# Changing a minibinder against an Actinomyces DUF3848 protein

The target is a DUF3848 domain-containing protein from Actinomyces.

Target sequence: MMKARLIKLHETLFAEMAKTLTPEEIGRLGEEDARGLVARVYSELELRVGKRLCAALSDAEIEEFGDIIDDPESGEIASAVWLEAHCPNYREIVDNTMAEVIEETVEVIAALLRVGVTAAGAPEAVSES

Starting binder: MKEIFEELTDKEKKLVRRLAERMMEILYELLDEIKESGDPEAFEFFKEVFEIYEKFYEEIYGR

Folding the sequences together gives this model.
């Protein structure tokens, strides 16, 4: 279910950050910035999954699925049943896309946090306090 | 993110926008579940995450 993946996503993101960054580097990422990263991952995941789903479906299927998700009474079960019939690899698309977005996000934030520490021109100024 | 959306065809944009609206509904349902679980720290964390997500949503889709 998508909700379960979304709840677990931030744990996976932070676990991957811990593999790449030190606790001090992660600590420079304030709580607001950490929340922003999770929100960005949600946004990027949704957009890429949507694009990949469109690539996997025919034009007629795109129209039909759109009608299903527009119906407020359809719910997640109707969408999931439809996807199993028309895009059986949808779960792989979501899982692979999630891994890609998380990896890219960690690479970007690692570069930014490391540059911010070194590019400030104040070597170890943070460590002296 | 906006660049990826802008490169889509009109048909693709229509579906992706609809999926994003559905995602918004799912995220608010999730937030309600977290609130009812009695974990105020998790509730405040995800509440702020979802508020930021709404800003990205408006930036990407709400033109």
């Amino acid at each position: 279910m998508m909700k379960a993946r979304l709840i677990k996503l931030h744990e996976t993101l932070f676990a991957e950050m811990a593999k790449t960054l030190t606790p001090e580097e992660i600590g420079r990422l304030g709580e607001e910035d950490a929340r922003g990263l999770v929100a960005r991952v949600y946004s990027e995941l949704e957009l890429r999954v949507g694009k990949r789903l469109c690539a996997a479906l025919s034009d007629a299927e795109i129209e039909e699925f759109g009608d299903i998700i527009d119906d407020p009474e359809s719910g997640e079960i109707a969408s999931a049943v439809w996807l199993e019939a028309h895009c059986p690899n949808y779960r792989e698309i979501v899982d692979n896309t999630m891994a890609e977005v998380i990896e890219e996000t960690v690479e970007v934030i690692a570069a930014l946090l490391r540059v911010g520490v070194t590019a400030a021109g104040a070597p170890e100024a943070v460590s002296e306090s | 993110m906006k660049e990826i959306f802008e490169e889509l065809t009109d048909k693709e944009k229509k579906l992706v926008r609809r999926l994003a609206e559905r995602m918004m509904e799912i995220l608010y349902e999730l937030l309600d579940e977290i609130k009812e679980s009695g974990d105020p720290e998790a509730f405040e964390f995800f509440k702020e995450v979802f508020e930021i997500y709404e800003k990205f949503y408006e930036e990407i889709y709400g033109r």

Every structure and binding outcome here is computed rather than measured.

## Design 1: E48K, F56R, Y61F

The E48K, F56R, Y61F form of the binder is predicted to grip the target far less tightly than the start, which remains the running best. No reliable bound arrangement emerges. Originally, binder Glu48 forms a salt bridge with target Arg35, Phe56 lies against target Ala39, Arg40 and Ser43, and Tyr61 only grazes the surface. New positive charges near those arginines may be repelled.

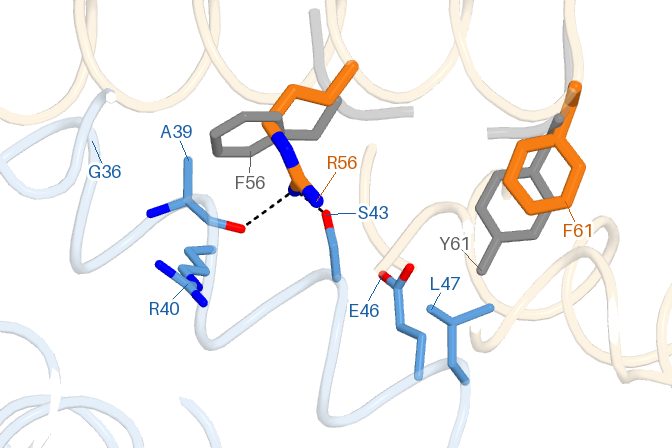
F56R and Y61F near target Ala39, Arg40, Ser43, Glu46 and Leu47, with old side chains gray, new ones orange and target residues blue. Dashes in these pictures mark polar contacts in a single prediction; the text follows the consensus of the predictions, so the two can differ.

## Design 2: I4M, M23F, F56N

Looking at I4M, M23F and F56N, the predicted binding verdict is favorable, and this becomes the running best. In the binder's first helix, the longer Met4 keeps target Leu47 and also reaches Arg48 and Lys51. In the second, Phe23 sets a rigid ring against target Leu6, Tyr42 and Glu46, which methionine also touched. In the third, Asn56 trades packing for a hydrogen bond to target Ser43. The credit cannot be divided among them.

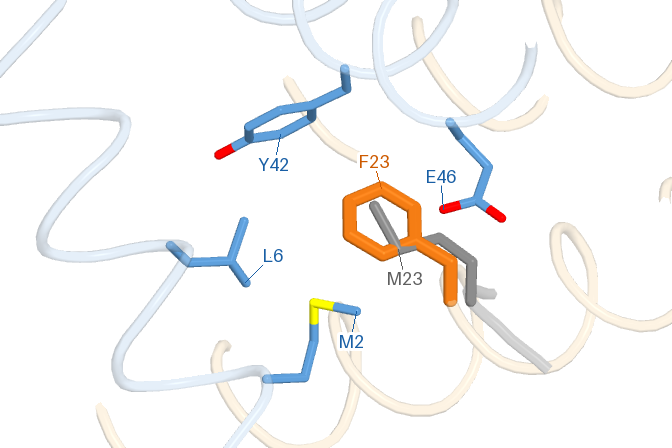
M23F beside target Met2, Leu6, Tyr42 and Glu46.

## Design 3: L30I

Once L30I is made, the modelled interaction is strengthened, and the change is carried forward. Binder Leu30 touches only target Leu6, whereas Ile30 also meets Lys3 and Ile7. Branching closer to the backbone apparently suits this largely nonpolar patch.

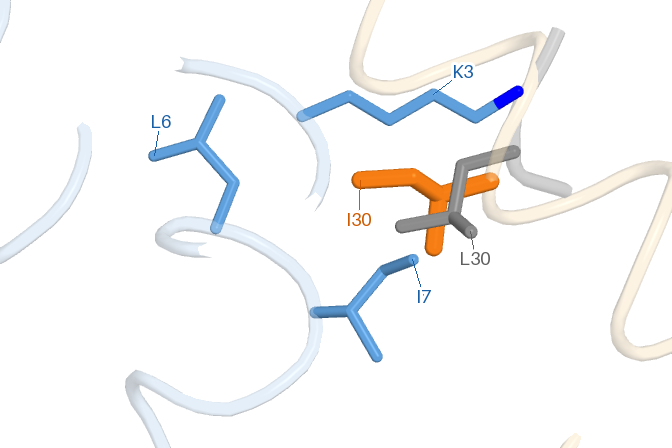
L30I beside target Lys3, Leu6 and Ile7.

## Design 4: M4F, R18V, L19Q

In terms of predicted binding, M4F, R18V and L19Q make the binder inferior to the running best. Binder Phe4 loses target Arg48. Val18 touches target Phe65 and Ile69 but cannot reproduce arginine's salt bridge to Asp70 or its hydrogen bond to the Ile69 backbone. Polar Gln19 leaves target Phe65 and Ile69 for Leu53. Any of these could contribute.

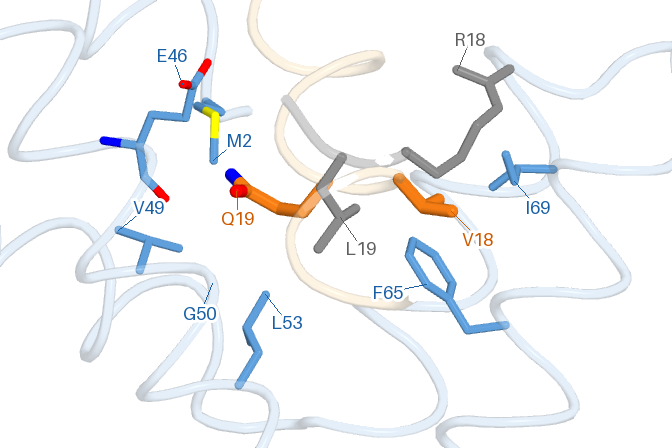
L19Q and R18V near target Leu53, Phe65 and Ile69.

## Design 5: E29M, F45L, I60A, Y61I

Should E29M, F45L, I60A and Y61I be made, recognition of the target is expected to deteriorate sharply. Binder Met29 forfeits the salt bridge to target Lys3, and Leu45 only grazes the target where phenylalanine rested on Phe14 and Arg35. Ala60 loses an already faint contact, while Ile61 gives up tyrosine's hydrogen bond to target Glu46 and its packing against Leu47.

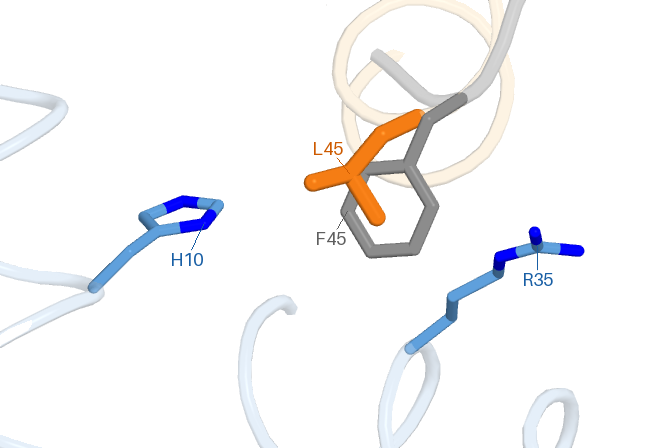
F45L near target His10 and Arg35, with the old binder overlaid on the new pose.

## Design 6: Y53W

The prediction is that Y53W leaves binding essentially unchanged, and the running best stands. Like tyrosine, binder Trp53 lies against target Tyr42 and Ser43, but it loses the hydrogen bond to Glu46. Binder Ala20 gains a backbone hydrogen bond to that glutamate, which may compensate.

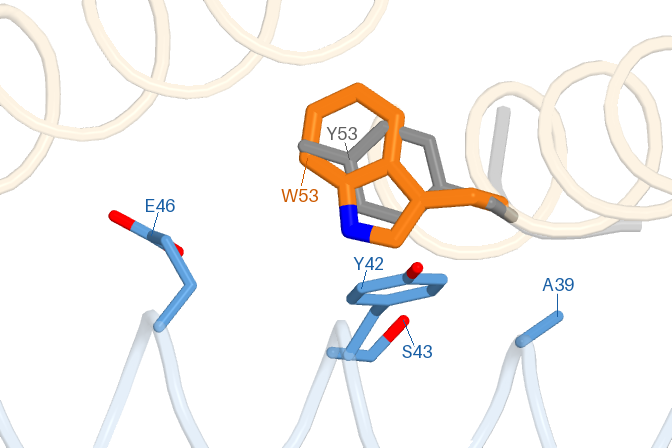
Y53W beside target Ala39, Tyr42, Ser43 and Glu46.

## Design 7: R18K, Y53W, N56K

The R18K, Y53W, N56K form is predicted to hold the target much less tightly. Binder Lys18 only brushes target Ile69 and Asp70, losing the salt bridge. Lys56 touches target Ala39 instead of bonding to Ser43, which now bonds to Trp53. Since Y53W alone is neutral, suspicion falls on the lysines or the combination.

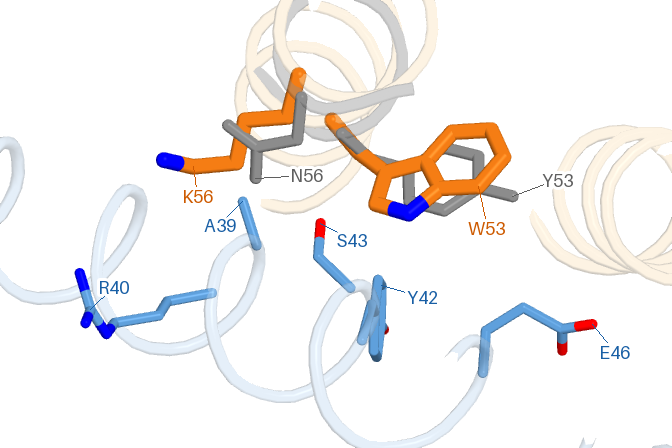
Y53W and N56K near target Ala39, Arg40, Tyr42, Ser43 and Glu46.

## Design 8: F46H, E48Q, V49I, Y61F

For F46H, E48Q, V49I and Y61F, the computed binding verdict is unfavorable. Binder His46 and Ile49 keep their predecessors' partners. However, Gln48 replaces the salt bridge to target Arg35 with a hydrogen bond, and Phe61 lacks the hydroxyl that bonded to target Glu46. Binder Asn56 also releases target Ser43. These polar losses plausibly explain the decline.

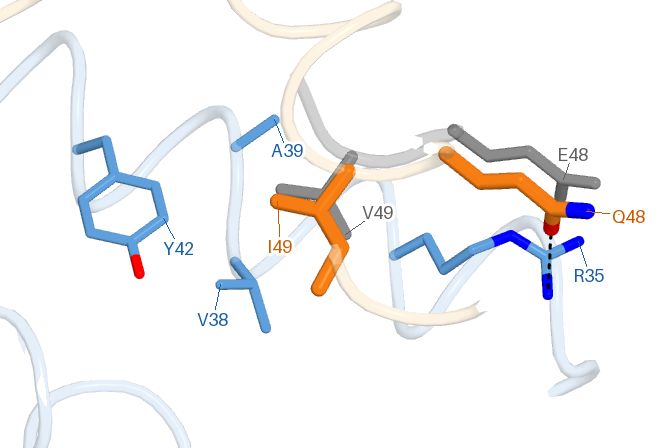
V49I and E48Q beside target Arg35, Val38, Ala39 and Tyr42.

## Design 9: F23W

Once F23W is made, the modelled interaction is undermined. Binder Trp23 reaches target Met2 and Val49 but loses Tyr42. The larger ring presumably sits less well in this site, despite its wider reach.

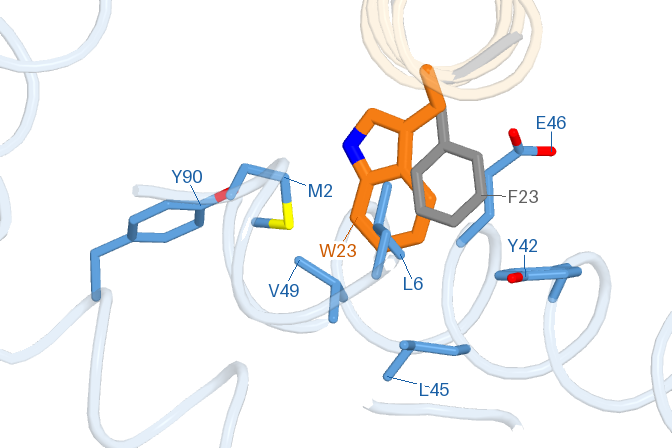
F23W among target Met2, Leu6, Tyr42, Leu45, Glu46 and Val49.

## Design 10: L27R

For binding, L27R is expected to leave the binder inferior to the running best. Binder Leu27 rests against target Leu6 and Tyr42, whereas Arg27 finds no lasting partner. A long, charged side chain seems a poor match for this nonpolar surface.

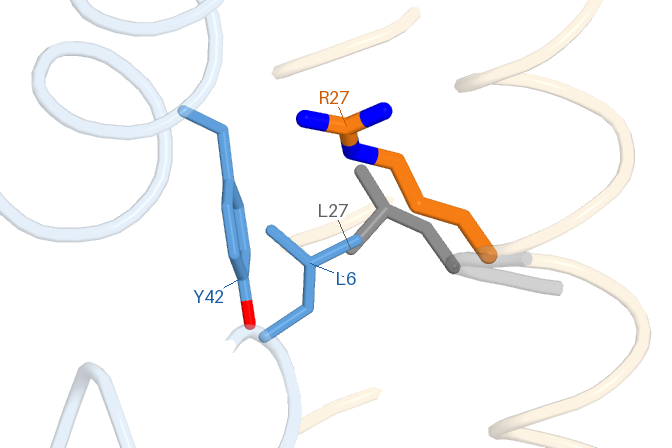
L27R near target Leu6 and Tyr42.

## Design 11: F23K, F50V, I52Y

With F23K, F50V and I52Y, predicted recognition deteriorates greatly. Binder Lys23 gains a salt bridge to target Glu46 and a hydrogen bond to the Tyr42 backbone, and Tyr52 bonds to target Glu32 while leaving Ala39. Val50 loses phenylalanine's contact with target Tyr42. The new polar bonds apparently cannot repay the removal of aromatic rings around that tyrosine.

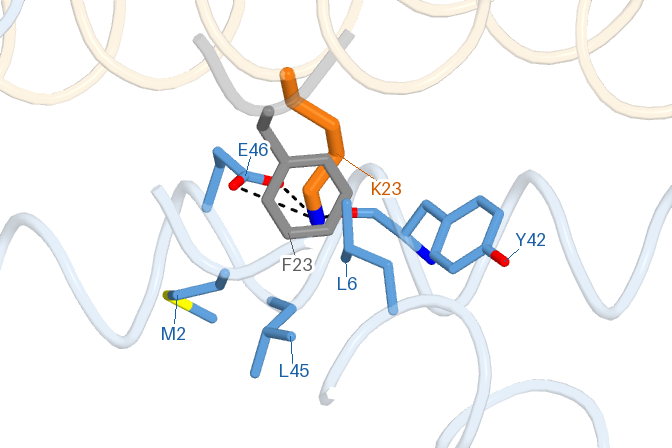
F23K among target Met2, Leu6, Tyr42, Leu45 and Glu46.

## Design 12: M1P, V16T, A20V, Y57R

The models suggest that M1P, V16T, A20V and Y57R weaken binding severely. Binder Pro1 keeps target Glu44 but loses Ser43 and Leu47. The more polar Thr16 only skims target Gly50, where valine packed. Val20 still meets target Glu46, while Arg57 loses tyrosine's faint touch there. No single cause is isolated.

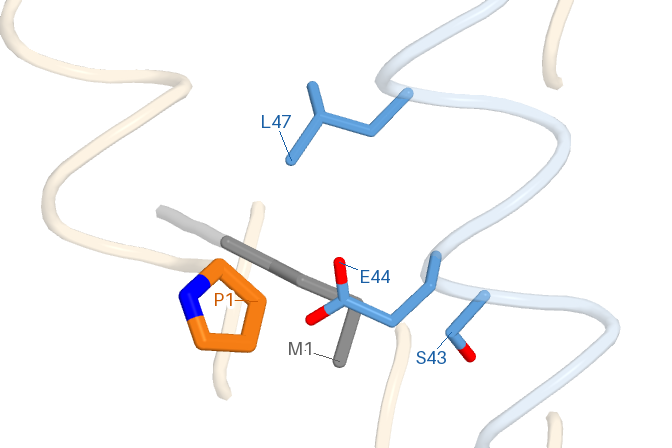
M1P near target Ser43, Glu44 and Leu47.

## Design 13: L27V

The L27V form is predicted to grip the target far less tightly. Binder Val27 is nonpolar but apparently too short to reach target Leu6 and Tyr42, and the binder's nearby Phe23, Ile26 and Ile30 also shed contacts. Taken with L27R, this suggests the position needs both leucine's reach and its hydrophobicity.

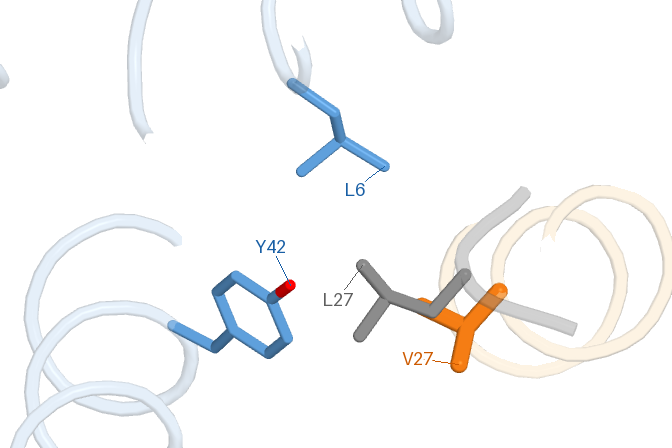
L27V near target Leu6 and Tyr42.

## Design 14: F45I, V49W, N56Q

Looking at F45I, V49W and N56Q, the predicted verdict is strongly unfavorable. Binder Ile45 loses target Phe14 and only grazes Arg35. Bulky Trp49 gains target Leu6 but leaves Arg35. Gln56 keeps the bond to target Ser43 and adds contacts with Ala39 and Arg40. Poorer packing around Arg35 may outweigh those gains.

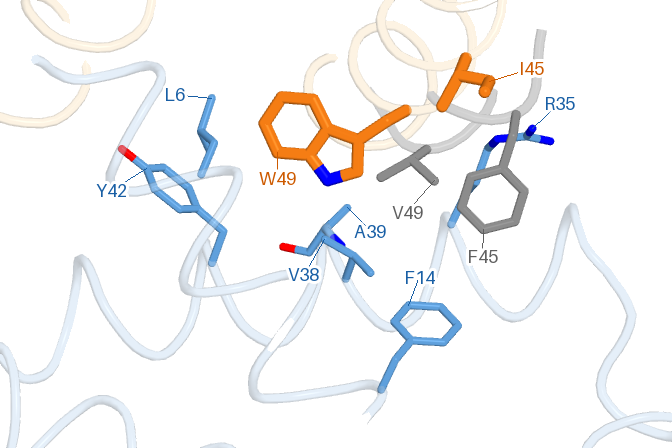
V49W and F45I near target Leu6, Phe14, Arg35, Val38, Ala39 and Tyr42.

## Design 15: D10P, K11I, R18K, Y53W

Once D10P, K11I, R18K and Y53W are made, the computed interaction is strengthened, and all four enter the running best. Binder Ile11 exchanges lysine's salt bridge to target Glu63 for packing against Asp59 and Ile62. Lys18 here retains the bridge to target Asp70, and Trp53 again rests on target Tyr42 and Ser43 without bonding to Glu46. Pro10, like the aspartate it replaces, makes no lasting contact, though it might steady the start of the binder's second helix.

R18K and Y53W also appear in design 7, so their effect may depend on the changes that accompany them.

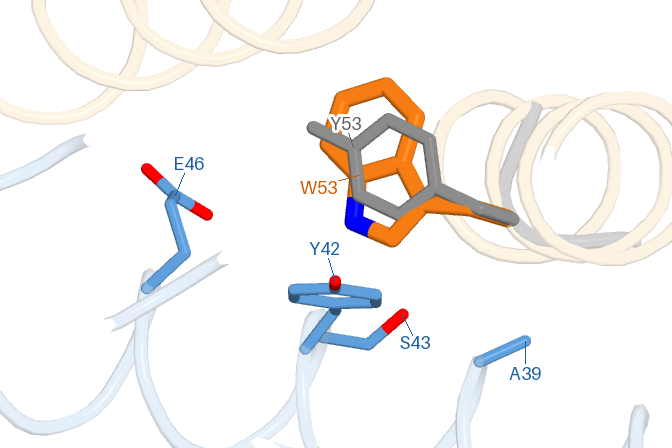
Y53W beside target Ala39, Tyr42, Ser43 and Glu46.

## Design 16: F23A

In terms of predicted binding, F23A makes the binder far inferior to the running best. Binder Phe23 nestles among target Met2, Leu6, Tyr42 and Glu46, whereas Ala23 hardly reaches them. Alanine probably leaves a cavity where tryptophan was too bulky.

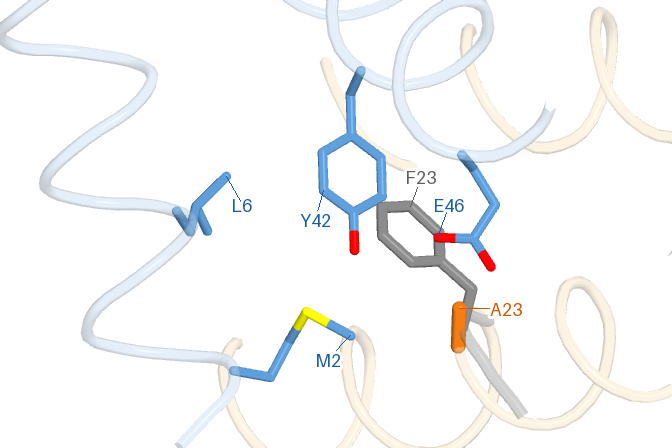
F23A near target Met2, Leu6, Tyr42 and Glu46.

## Design 17: L15F, F45V, F50Y

Should L15F, F45V and F50Y be made, recognition is expected to deteriorate. Binder Phe15 extends beyond target Ile62 and Phe65 to Gly50, Leu53, Cys54 and Leu57. However, Val45 loses target Phe14 and only brushes His10 and Arg35, while Tyr50 loses target Tyr42. Those losses may cancel any benefit from the new ring.

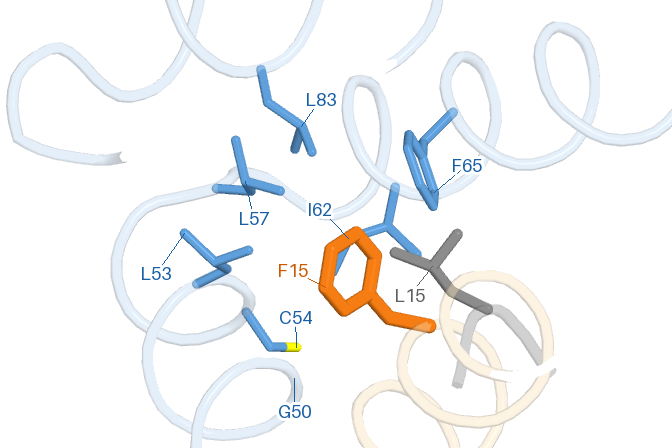
L15F among target Gly50, Leu53, Cys54, Leu57, Ile62 and Phe65.

## Design 18: E7W, A20H, I26Y

The prediction is that E7W, A20H and I26Y weaken binding greatly. Binder Trp7 gives up the salt bridge to target Lys51 and finds no replacement. His20 hydrogen-bonds to target Glu46, as Ala20 did through a backbone bond, and Tyr26 extends from target Lys3 to Met2 and Glu76. Binder Asn56 and Tyr61 lose contacts too, perhaps because the added bulk shifts the fit.

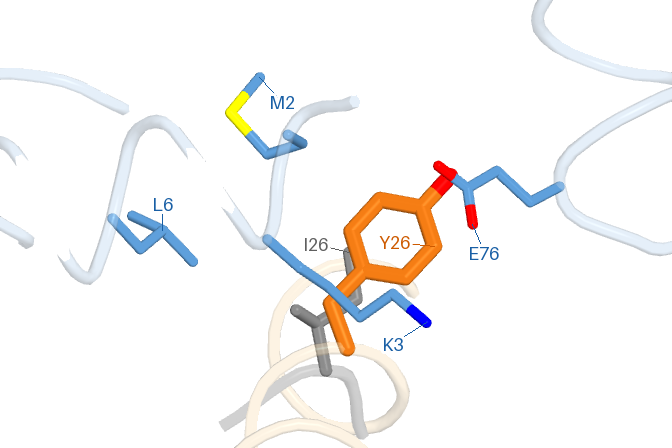
I26Y near target Met2, Lys3, Leu6 and Glu76.

## Design 19: V16M, L19F, I26V, E29D

The V16M, L19F, I26V, E29D form is modelled to grip the target less tightly. Binder Met16 and Phe19 spread widely around target Gly50, though Phe19 leaves Ile69. Val26 keeps target Lys3 and adds Glu76. The shorter Asp29 loses the salt bridge to target Lys3 and lies near the like-charged Glu76, and binder Glu7 loses its bridge to target Lys51. The poorer charge pairing may outweigh the added packing.

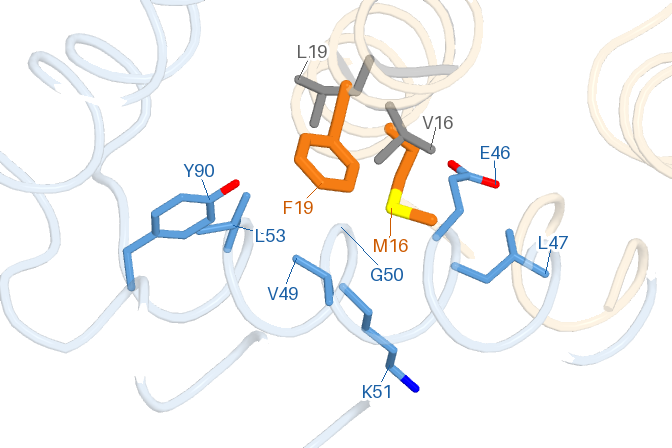
L19F and V16M near target Glu46, Leu47, Val49, Gly50, Lys51 and Leu53.

## The final design

Design 15 is the best overall, with predicted binding far better than the start. It carries I4M, D10P, K11I, R18K, M23F, L30I, Y53W and F56N.

Final binder: MKEMFEELTPIEKKLVRKLAERFMEILYEILDEIKESGDPEAFEFFKEVFEIWEKNYEEIYGR

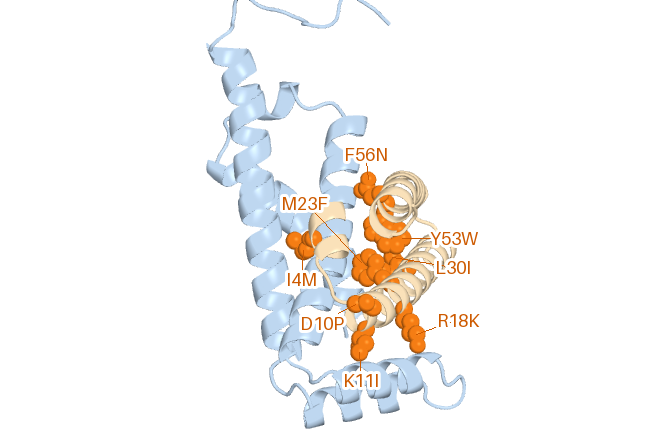
The final complex, with the target pale blue, the binder pale orange and side chains that differ from the start as orange spheres.

## What this target wants

The predictions favor closely fitted nonpolar side chains around target Leu6, Ile7 and Tyr42. Single changes give the clearest evidence: binder position 23 prefers phenylalanine to tryptophan or alanine, 27 prefers leucine to valine or arginine, and 30 prefers isoleucine to leucine. Position 53 accepts tyrosine or tryptophan.

Grouped changes suggest, less certainly, keeping binder Phe45 against target Phe14 and Arg35, compact Val49 and aromatic Phe50 against Tyr42, Met4 along Leu47, and Ile11 and Leu15 against Ile62.

Around this packing, the favored design pairs binder Glu7, Glu29 and Glu48 with target Lys51, Lys3 and Arg35, respectively, and places a positive charge at 18 opposite target Asp70. Binder Asn56 and Tyr61 hydrogen-bond to target Ser43 and Glu46.

The predictions argue against shrinking the central nonpolar side chains, placing positive charge near the target's arginines, or adding bulk merely to touch more of the surface.